The target was a cupredoxin-like protein from Gammaproteobacteria. The site was a patch of β-strand surface and neighbouring loops, engaged by a nanobody (VHH).

Target sequence: MSTRMIRIFAFAAACVAVAAQADELPAYKLTVTDAGFEPSTLEVTAGQRFRLDVTNASKAPIEFESKPLKKEKIIAAGASTTLEFQALKPGGYKFVNEFRETEKAGQGEIVAH

Starting nanobody: QVQLVETGGGLVQPGGSLRLSCTASGFISKYPYLTWYRQAPGKQRELVAVIRSGSGKSNYTDSVRGRFTISRDNTKNMVYLQMNSLKPEDTAVYYCNVGDLDSWGQGTQVTVSS

Predicted starting complex, target first:
């Protein structure tokens, strides 16, 4: 650390992950609208723990649920939450909005590479 | 637009139980989701429980799962929250909601104190 840091500072500004703070896990964004998950397929790095910032931009409560990842969270309309995940082996990991699980709009997948 | 009235709050010791009730001015069966929220002092209002009014399928925030039960009675036009094994962290004003986040009742105070 030097006075050059004055550039900056900001040390978190150069993160390639969408992390809000320097010492946090890589973060991915997932938005829920009335049309469904955006993105509906979320690509993550295999072998690395990560966070998922979920924003419910729809008009209804949702339940994010993934049985293979053992994750379940209710999220109020207009609210956001952060979920943490263990490192994943390469593969596909389905998730749903439990309240719309039979609709394409309520379905999504995390793909680890 | 919808009128909501929450009752059943009070002062209880840790480990105690309370049952909250909510009445609505319209038919709750027309709303696909019925909910309870709570707001602790200095905190944002948070979603606690959701029930689908038709099927009765429900879910909860992690901190209350296994202790709280949301239910409804469409014929009596009532939403309920049974709260068991109460903790000091459950102290808050509790609100029901039918999906219109611009329409809130007065809420009912729950205080869990030793």
């Amino acid at each position: 650390m030097s006075t050059r840091m004055i550039r900056i500072f900001a040390f978190a500004a150069a993160c390639v992950a969408v992390a809000a703070q320097a010492d946090e896990l890589p973060a991915y964004k997932l938005t829920v609208t009335d049309a469904g998950f955006e993105p509906s397929t979320l690509e993550v790095t295999a072998g690395q723990r990560f966070r998922l910032d979920v924003t419910n931009a729809s008009k209804a409560p949702i339940e994010f649920e993934s049985k293979p990842l053992k994750k379940e969270k209710i999220i109020a309309a207009g609210a956001s939450t952060t979920l943490e995940f263990q490192a994943l082996k390469p593969g596909g990991y389905k998730f749903v909005n439990e309240f719309r699980e039979t609709e394409k709009a309520g379905q999504g997948e995390i793909v680890a590479h | 637009q919808v009128q909501l009235v929450e009752t059943g709050g009070g002062l209880v010791q840790p480990g105690g139980s309370l049952r909250l009730s909510c009445t609505a001015s319209g038919f709750i069966s027309k709303y696909p989701y019925l909910t309870w929220y709570r707001q602790a002092p200095g905190k944002q209002r948070e979603l606690v429980a959701v029930i689908r009014s038709g099927s009765g399928k429900s879910n909860y925030t992690d901190s209350v799962r296994g202790r709280f039960t949301i239910s409804r009675d469409n014929t009596k036009n009532m939403v309920y929250l049974q709260m068991n094994s109460l903790k000091p962290e459950d102290t808050a004003v509790y609100y029901c909601n039918v999906g219109d986040l611009d329409s809130w009742g007065q809420g009912t105070q729950v205080t869990v104190s030793s």

All structures and changes in binding described here were computed, and none was measured at the bench. Residues are numbered sequentially along each chain, not by an antibody scheme.

In the starting model, binder Y33 in CDR1 and V50 and R52 in CDR2 covered a nonpolar patch made of target A60, P61 and F99. Binder Y37, L47 and L101 lay along target I74 to A77, while binder K57, N59 and R65 met the target glutamates E63, E72, E98 and E101. Each variant was built on the best design so far, called the reference, and compared with it.

The substitution P32K replaced a CDR1 proline that had no consistent contact with the target. Predicted binding went down against the starting design. The lysine found no lasting partner either. Elsewhere, binder D62 gained a salt bridge to target K73 and binder L101 left target A77, so the effect may have been indirect, through the shape of the loop.

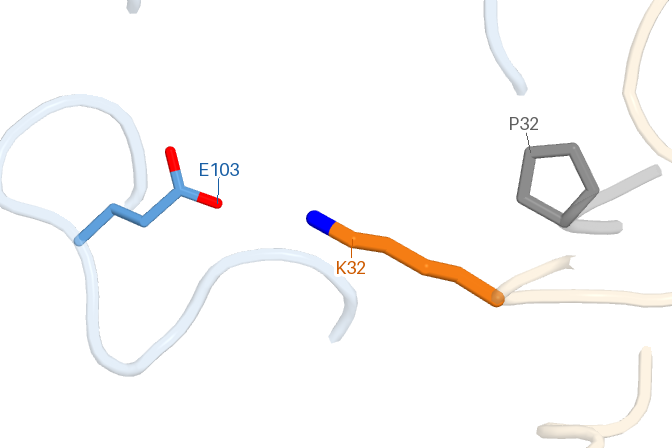
Binder P32K with target E103, showing the old side chain in gray, the new one in orange and the target in blue. Throughout, dashed lines are the polar contacts of just the one model drawn; some don't hold up in repeat predictions, and the text doesn't count them.

R52M changed the CDR2 arginine that lay against target F99 and hydrogen-bonded to its backbone. It was a predicted improvement and became the reference. Methionine kept the packing without the hydrogen bond, and binder K57 now reached target F99 and the backbone of E98, although binder Y33, Y37 and L101 lost contacts. A flexible, uncharged side chain probably suited the phenyl ring better.

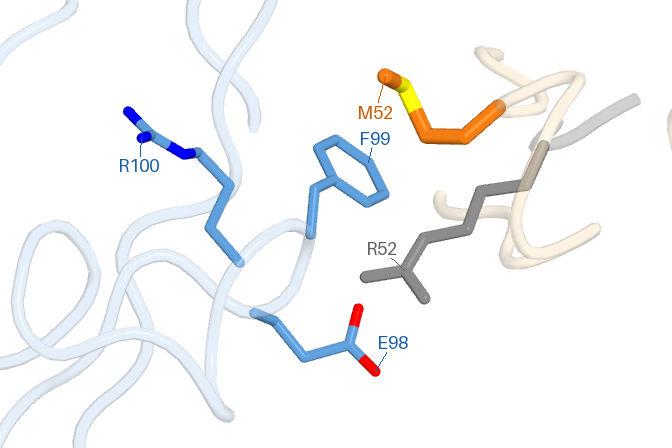
Binder R52M with target E98, F99 and R100.

T35I and K57N altered a CDR1 threonine that grazed target P61 and the CDR2 lysine that engaged target E98, F99 and E101. The modelled grip loosened greatly, and the nanobody could not be placed reliably. Loss of the lysine's reach and charge may have mattered, but its share could not be separated from the isoleucine's.

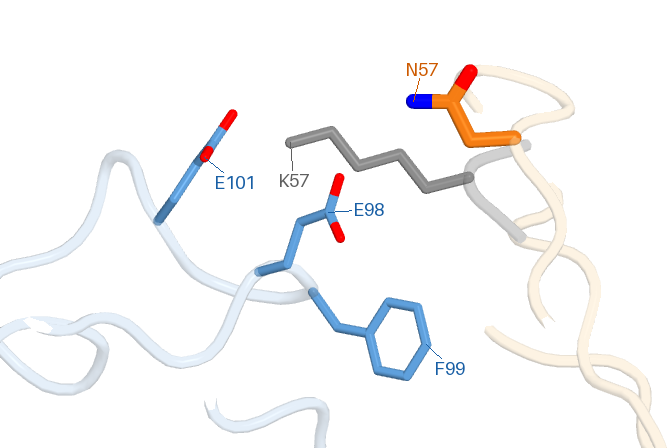
Binder K57N with target E98, F99 and E101.

K57W alone replaced the same lysine, with its salt bridge to target E101, by a large aromatic. This was a heavy loss for predicted binding, and no dependable complex emerged. Tryptophan may have been too bulky for this acidic edge of the site.

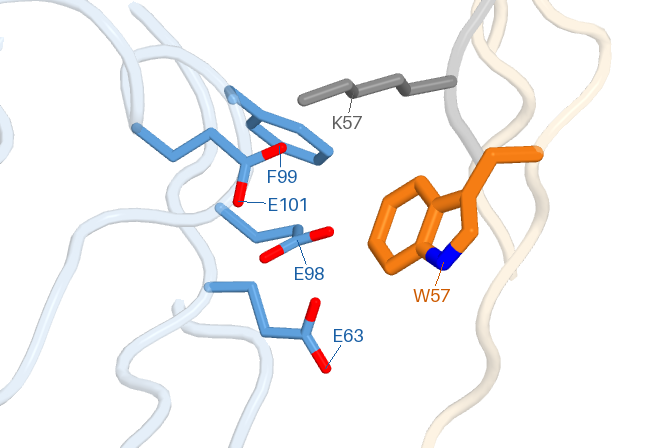
Binder K57W with target E63, E98, F99 and E101.

Y33N removed the ring resting on target A60 and P61, while L101G removed a CDR3 side chain that brushed target A77. Computed binding fell far below the reference, leaving no trustworthy arrangement to inspect. Both substitutions took away nonpolar surface, and either could have been responsible.

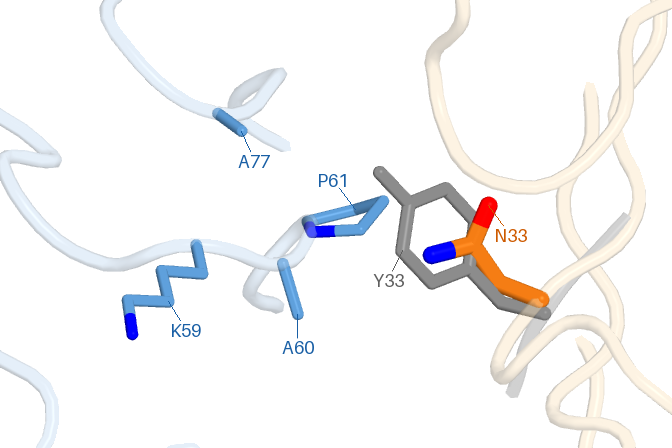
Binder Y33N, laid onto the reference pose, with target K59, A60, P61 and A77.

Y33F and M52Y took the hydroxyl off the ring on target A60 and P61 and replaced the methionine on target F99. The prediction was a large regression. Binder F33 kept the tyrosine's contacts, and Y52 touched target A60 and F99 and hydrogen-bonded to the backbone of P61. Binder K57, however, lost its bond to the backbone of target E98. The added ring may have displaced CDR2, though these contacts hardly explained so large a drop.

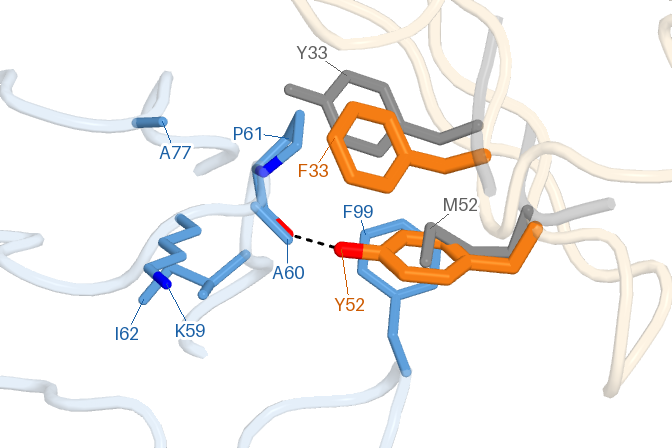
Binder Y33F and M52Y with target A60, P61, I62 and F99.

Y33R and M52N put polar side chains at the same two positions, which had covered target A60, P61 and F99. The expected hold on the target weakened sharply, with no clear docking geometry. Arginine and asparagine were plausibly poor partners for such a hydrophobic patch.

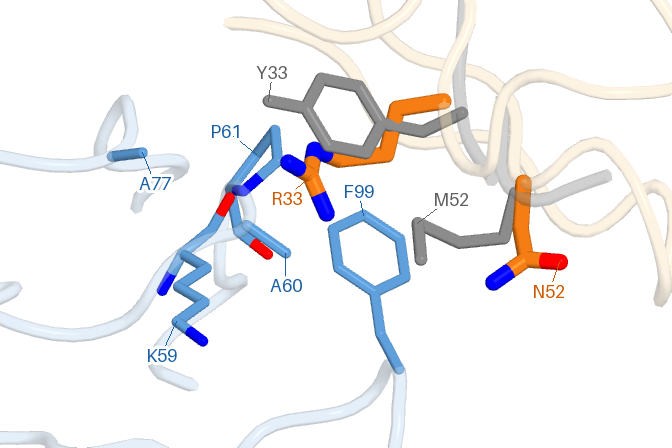
Binder Y33R and M52N, laid onto the reference pose, with target A60, P61 and F99.

Y33T shortened the residue on target A60 and P61, and N59I replaced a CDR2 asparagine that hydrogen-bonded to target E63 and E72 and touched I74 and F99. Together they were a large predicted loss, and the binder's position became uncertain. An isoleucine side chain cannot donate hydrogen bonds to carboxylates, which offered one possible explanation.

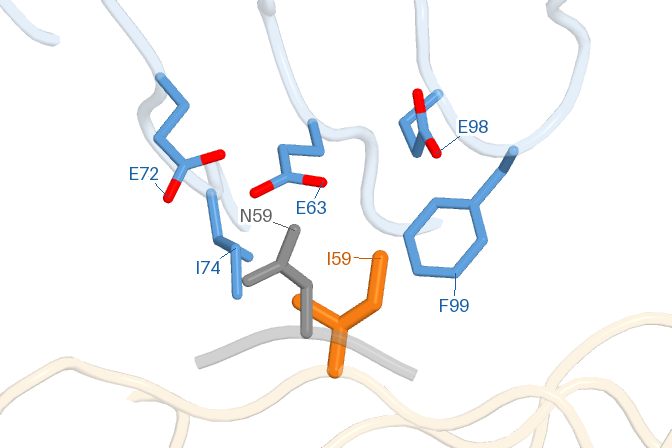
Binder N59I with target E63, E72 and I74.

Y33F and N59H again changed the tyrosine on target A60 and P61 and the asparagine between target E63 and E72. Modelled binding went down. The phenylalanine packed as before, while the histidine kept a bond to target E63 but gave up E72 and I74, lying against E98 and F99. Binder K57 lost its backbone bond and packing there, suggesting that the histidine intruded on its neighbour.

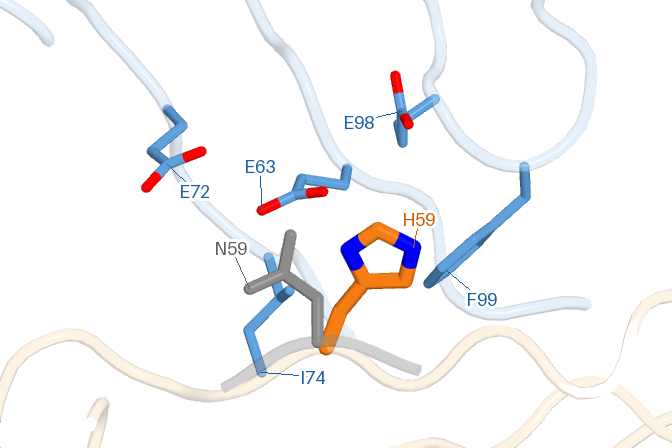
Binder N59H with target E63, E72, I74, E98 and F99.

Y33T was then combined with K57H, replacing the ring on target A60 and P61 and the lysine on target E98, F99 and E101. The pair was a computed improvement and joined M52 in the reference. Binder T33 only skimmed target P61 and F99, but H57 hydrogen-bonded to target E63 and sat against E98 and F99. Binder D62 also formed a salt bridge with target K73. A compact polar ring at position 57 may have outweighed the thinner packing at 33, although neither substitution was tested alone.

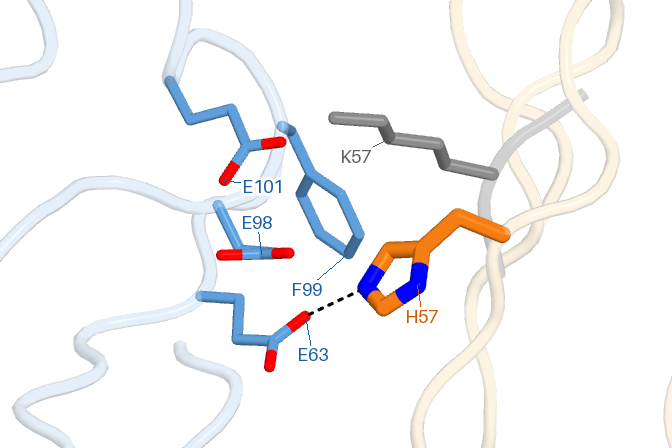
Binder K57H with target E63, E98, F99 and E101.

V50P and N59M altered the CDR2 valine on target P61 and F99 and the asparagine bonded to target E63 and E72. The predicted grip became much looser, and no convincing complex formed. Proline could have distorted the binder's strand, and methionine lacked the amide that served the glutamates.

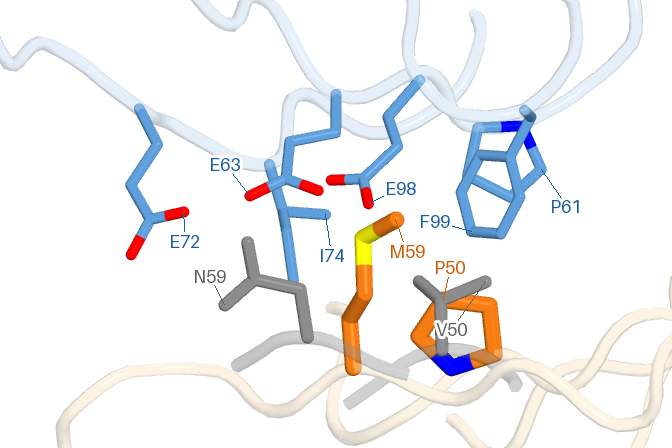
Binder V50P and N59M with target P61, E63, E72 and F99.

M52R returned arginine to the position on target F99, alongside D102E at a CDR3 position with no regular target contact. This was a loss for modelled binding. The arginine recovered its hydrogen bond to the backbone of target F99, while the glutamate stayed unengaged. The result agreed with the earlier preference for methionine, though D102E might have contributed.

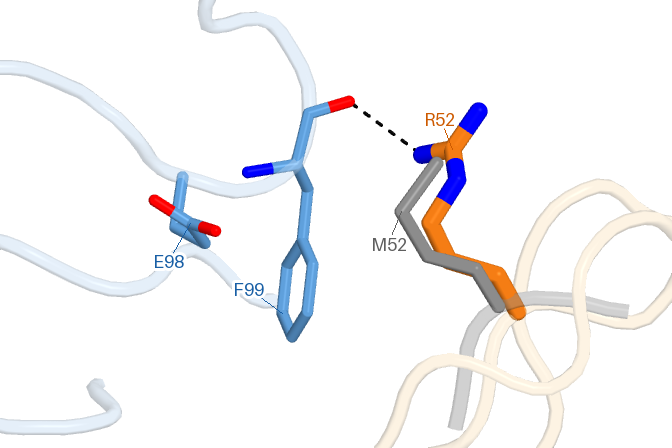
Binder M52R with target E98 and F99.

V50L with M52R enlarged the valine on target P61 and F99 and again replaced the methionine on target F99. Predicted binding dropped steeply, and the nanobody had no well-defined placement. Since arginine had been compatible with docking before, crowding by leucine was a reasonable but unproven cause.

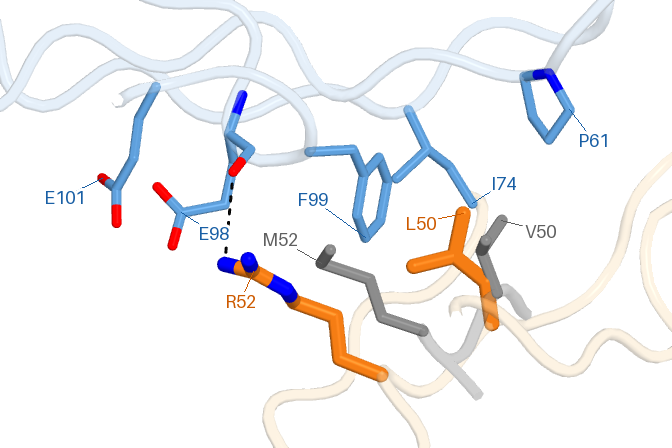
Binder V50L and M52R with target P61, I74 and F99.

T33Y and T35Q enlarged two CDR1 threonines, both in glancing contact with target P61 and the first also with F99. The variant improved on the reference in the prediction and was carried forward. The restored tyrosine covered target A60, P61 and F99, and the glutamine reached P61. Binder L101 regained target A77, while binder R65 lost its salt bridge to target E72. Fuller packing around the proline was the likely benefit.

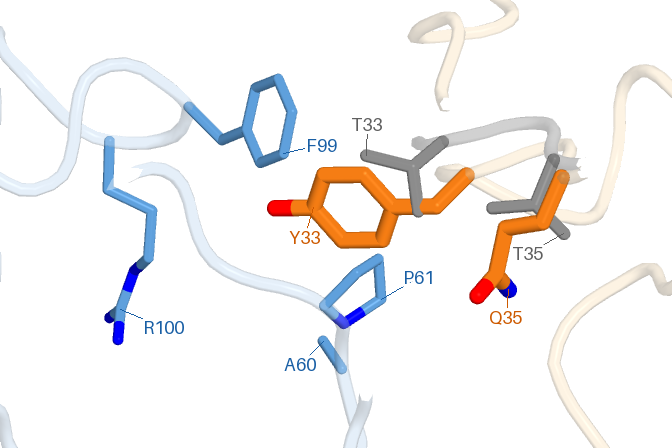
Binder T33Y and T35Q with target A60, P61, F99 and R100.

Y33F and G99S changed that tyrosine on target A60, P61 and F99 and a CDR3 glycine just in reach of target K59. The computed hold weakened. Phenylalanine preserved the ring contacts, but serine found no stable partner and binder L101 came off target A77. Either the missing hydroxyl or a less flexible CDR3 could have accounted for it.

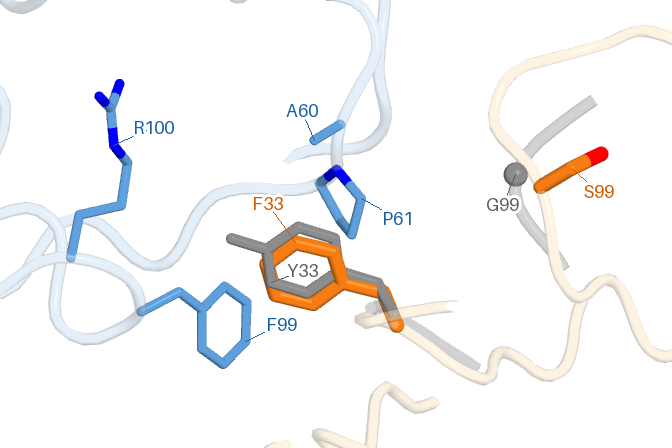
Binder Y33F and G99S with target A60, P61, F99 and R100.

Q35M and M52T replaced the glutamine on target P61 and the methionine on target F99. They were a predicted loss for binding. Each new side chain touched the same partner as the old one, so the contacts did not explain the difference.

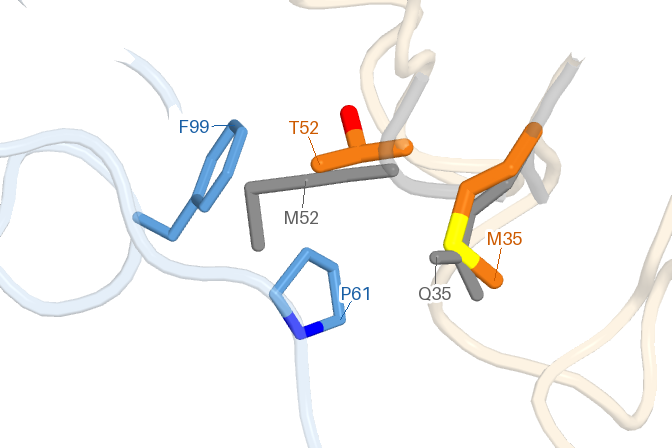
Binder Q35M and M52T with target P61 and F99.

Y33H by itself exchanged the tyrosine on target A60, P61 and F99 for a smaller, more polar ring. Expected binding went far down, and the complex could no longer be modelled with confidence. Histidine perhaps matched the nonpolar surface poorly. Size alone seemed an incomplete explanation, because threonine had been accommodated in an earlier reference.

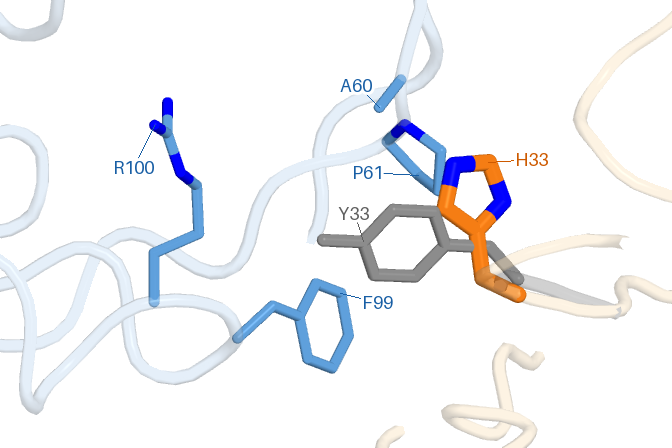
Binder Y33H, laid onto the reference pose, with target A60, P61, F99 and R100.

Q35E swapped the amide lying on target P61 for a carboxylate of almost the same shape. The model showed a regression from the reference. Glutamate made only marginal contact with the proline, probably because a charge was costly to bury there, on a site that was already acidic.

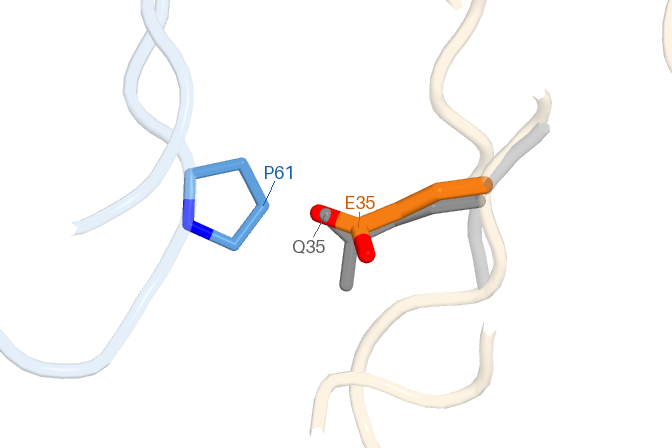
Binder Q35E with target P61.

Q35T and D102E shortened the glutamine on target P61 and lengthened the CDR3 aspartate that had no settled contact. The predicted grip loosened. Threonine scarcely reached the proline, and the glutamate remained free. Binder Y33 gained a hydrogen bond to the backbone of target K59 but left F99, and binder L101 left target A77. This suggested that glutamine helped organize the local packing, although D102E was never examined separately.

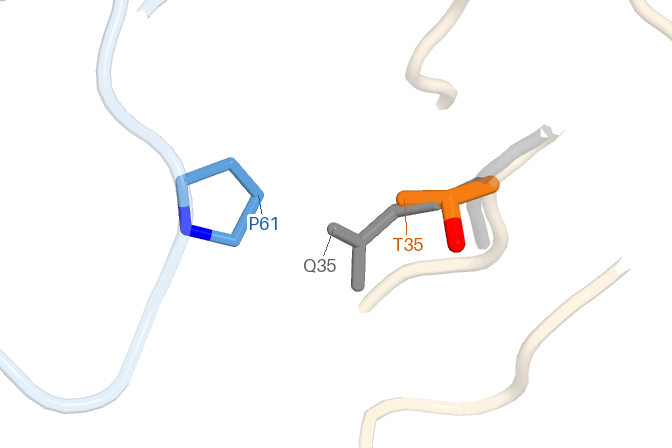
Binder Q35T with target P61.

The best design overall was the reference established by T33Y and T35Q. With its original tyrosine restored, it differed from the start by T35Q, R52M and K57H. It was predicted to bind far better than the starting nanobody, and its interface was modelled with confidence.

Final nanobody: QVQLVETGGGLVQPGGSLRLSCTASGFISKYPYLQWYRQAPGKQRELVAVIMSGSGHSNYTDSVRGRFTISRDNTKNMVYLQMNSLKPEDTAVYYCNVGDLDSWGQGTQVTVSS

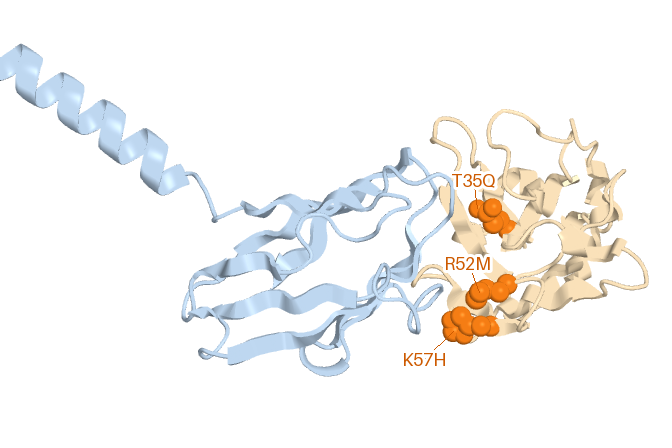
The whole final complex, with the target in pale blue, the binder in pale orange and the side chains that differ from the start as orange spheres.

Taken together, the predictions favored a binder that covered target A60, P61 and F99 with uncharged side chains: tyrosine at 33, glutamine at 35, valine at 50 and methionine at 52. At the acidic border they favored compact hydrogen-bond donors, with binder H57 meeting target E63 while resting on E98 and F99, and binder N59 bridging target E63 and E72. Binder Y37, L47 and L101 completed the surface along target I74, A76 and A77, although the first two were never varied.

The predictions argued most directly against lysine at binder position 32, histidine at 33, glutamate at 35, arginine at 52 and tryptophan at 57. Every variant that replaced binder V50 or N59, or carried F33, also fared worse, though always with a second substitution present. Extra hydrogen bonds and salt bridges were no guarantee of a gain, and the models preferred close, neutral packing around the target's proline and phenylalanine, with modestly sized donors facing its glutamates.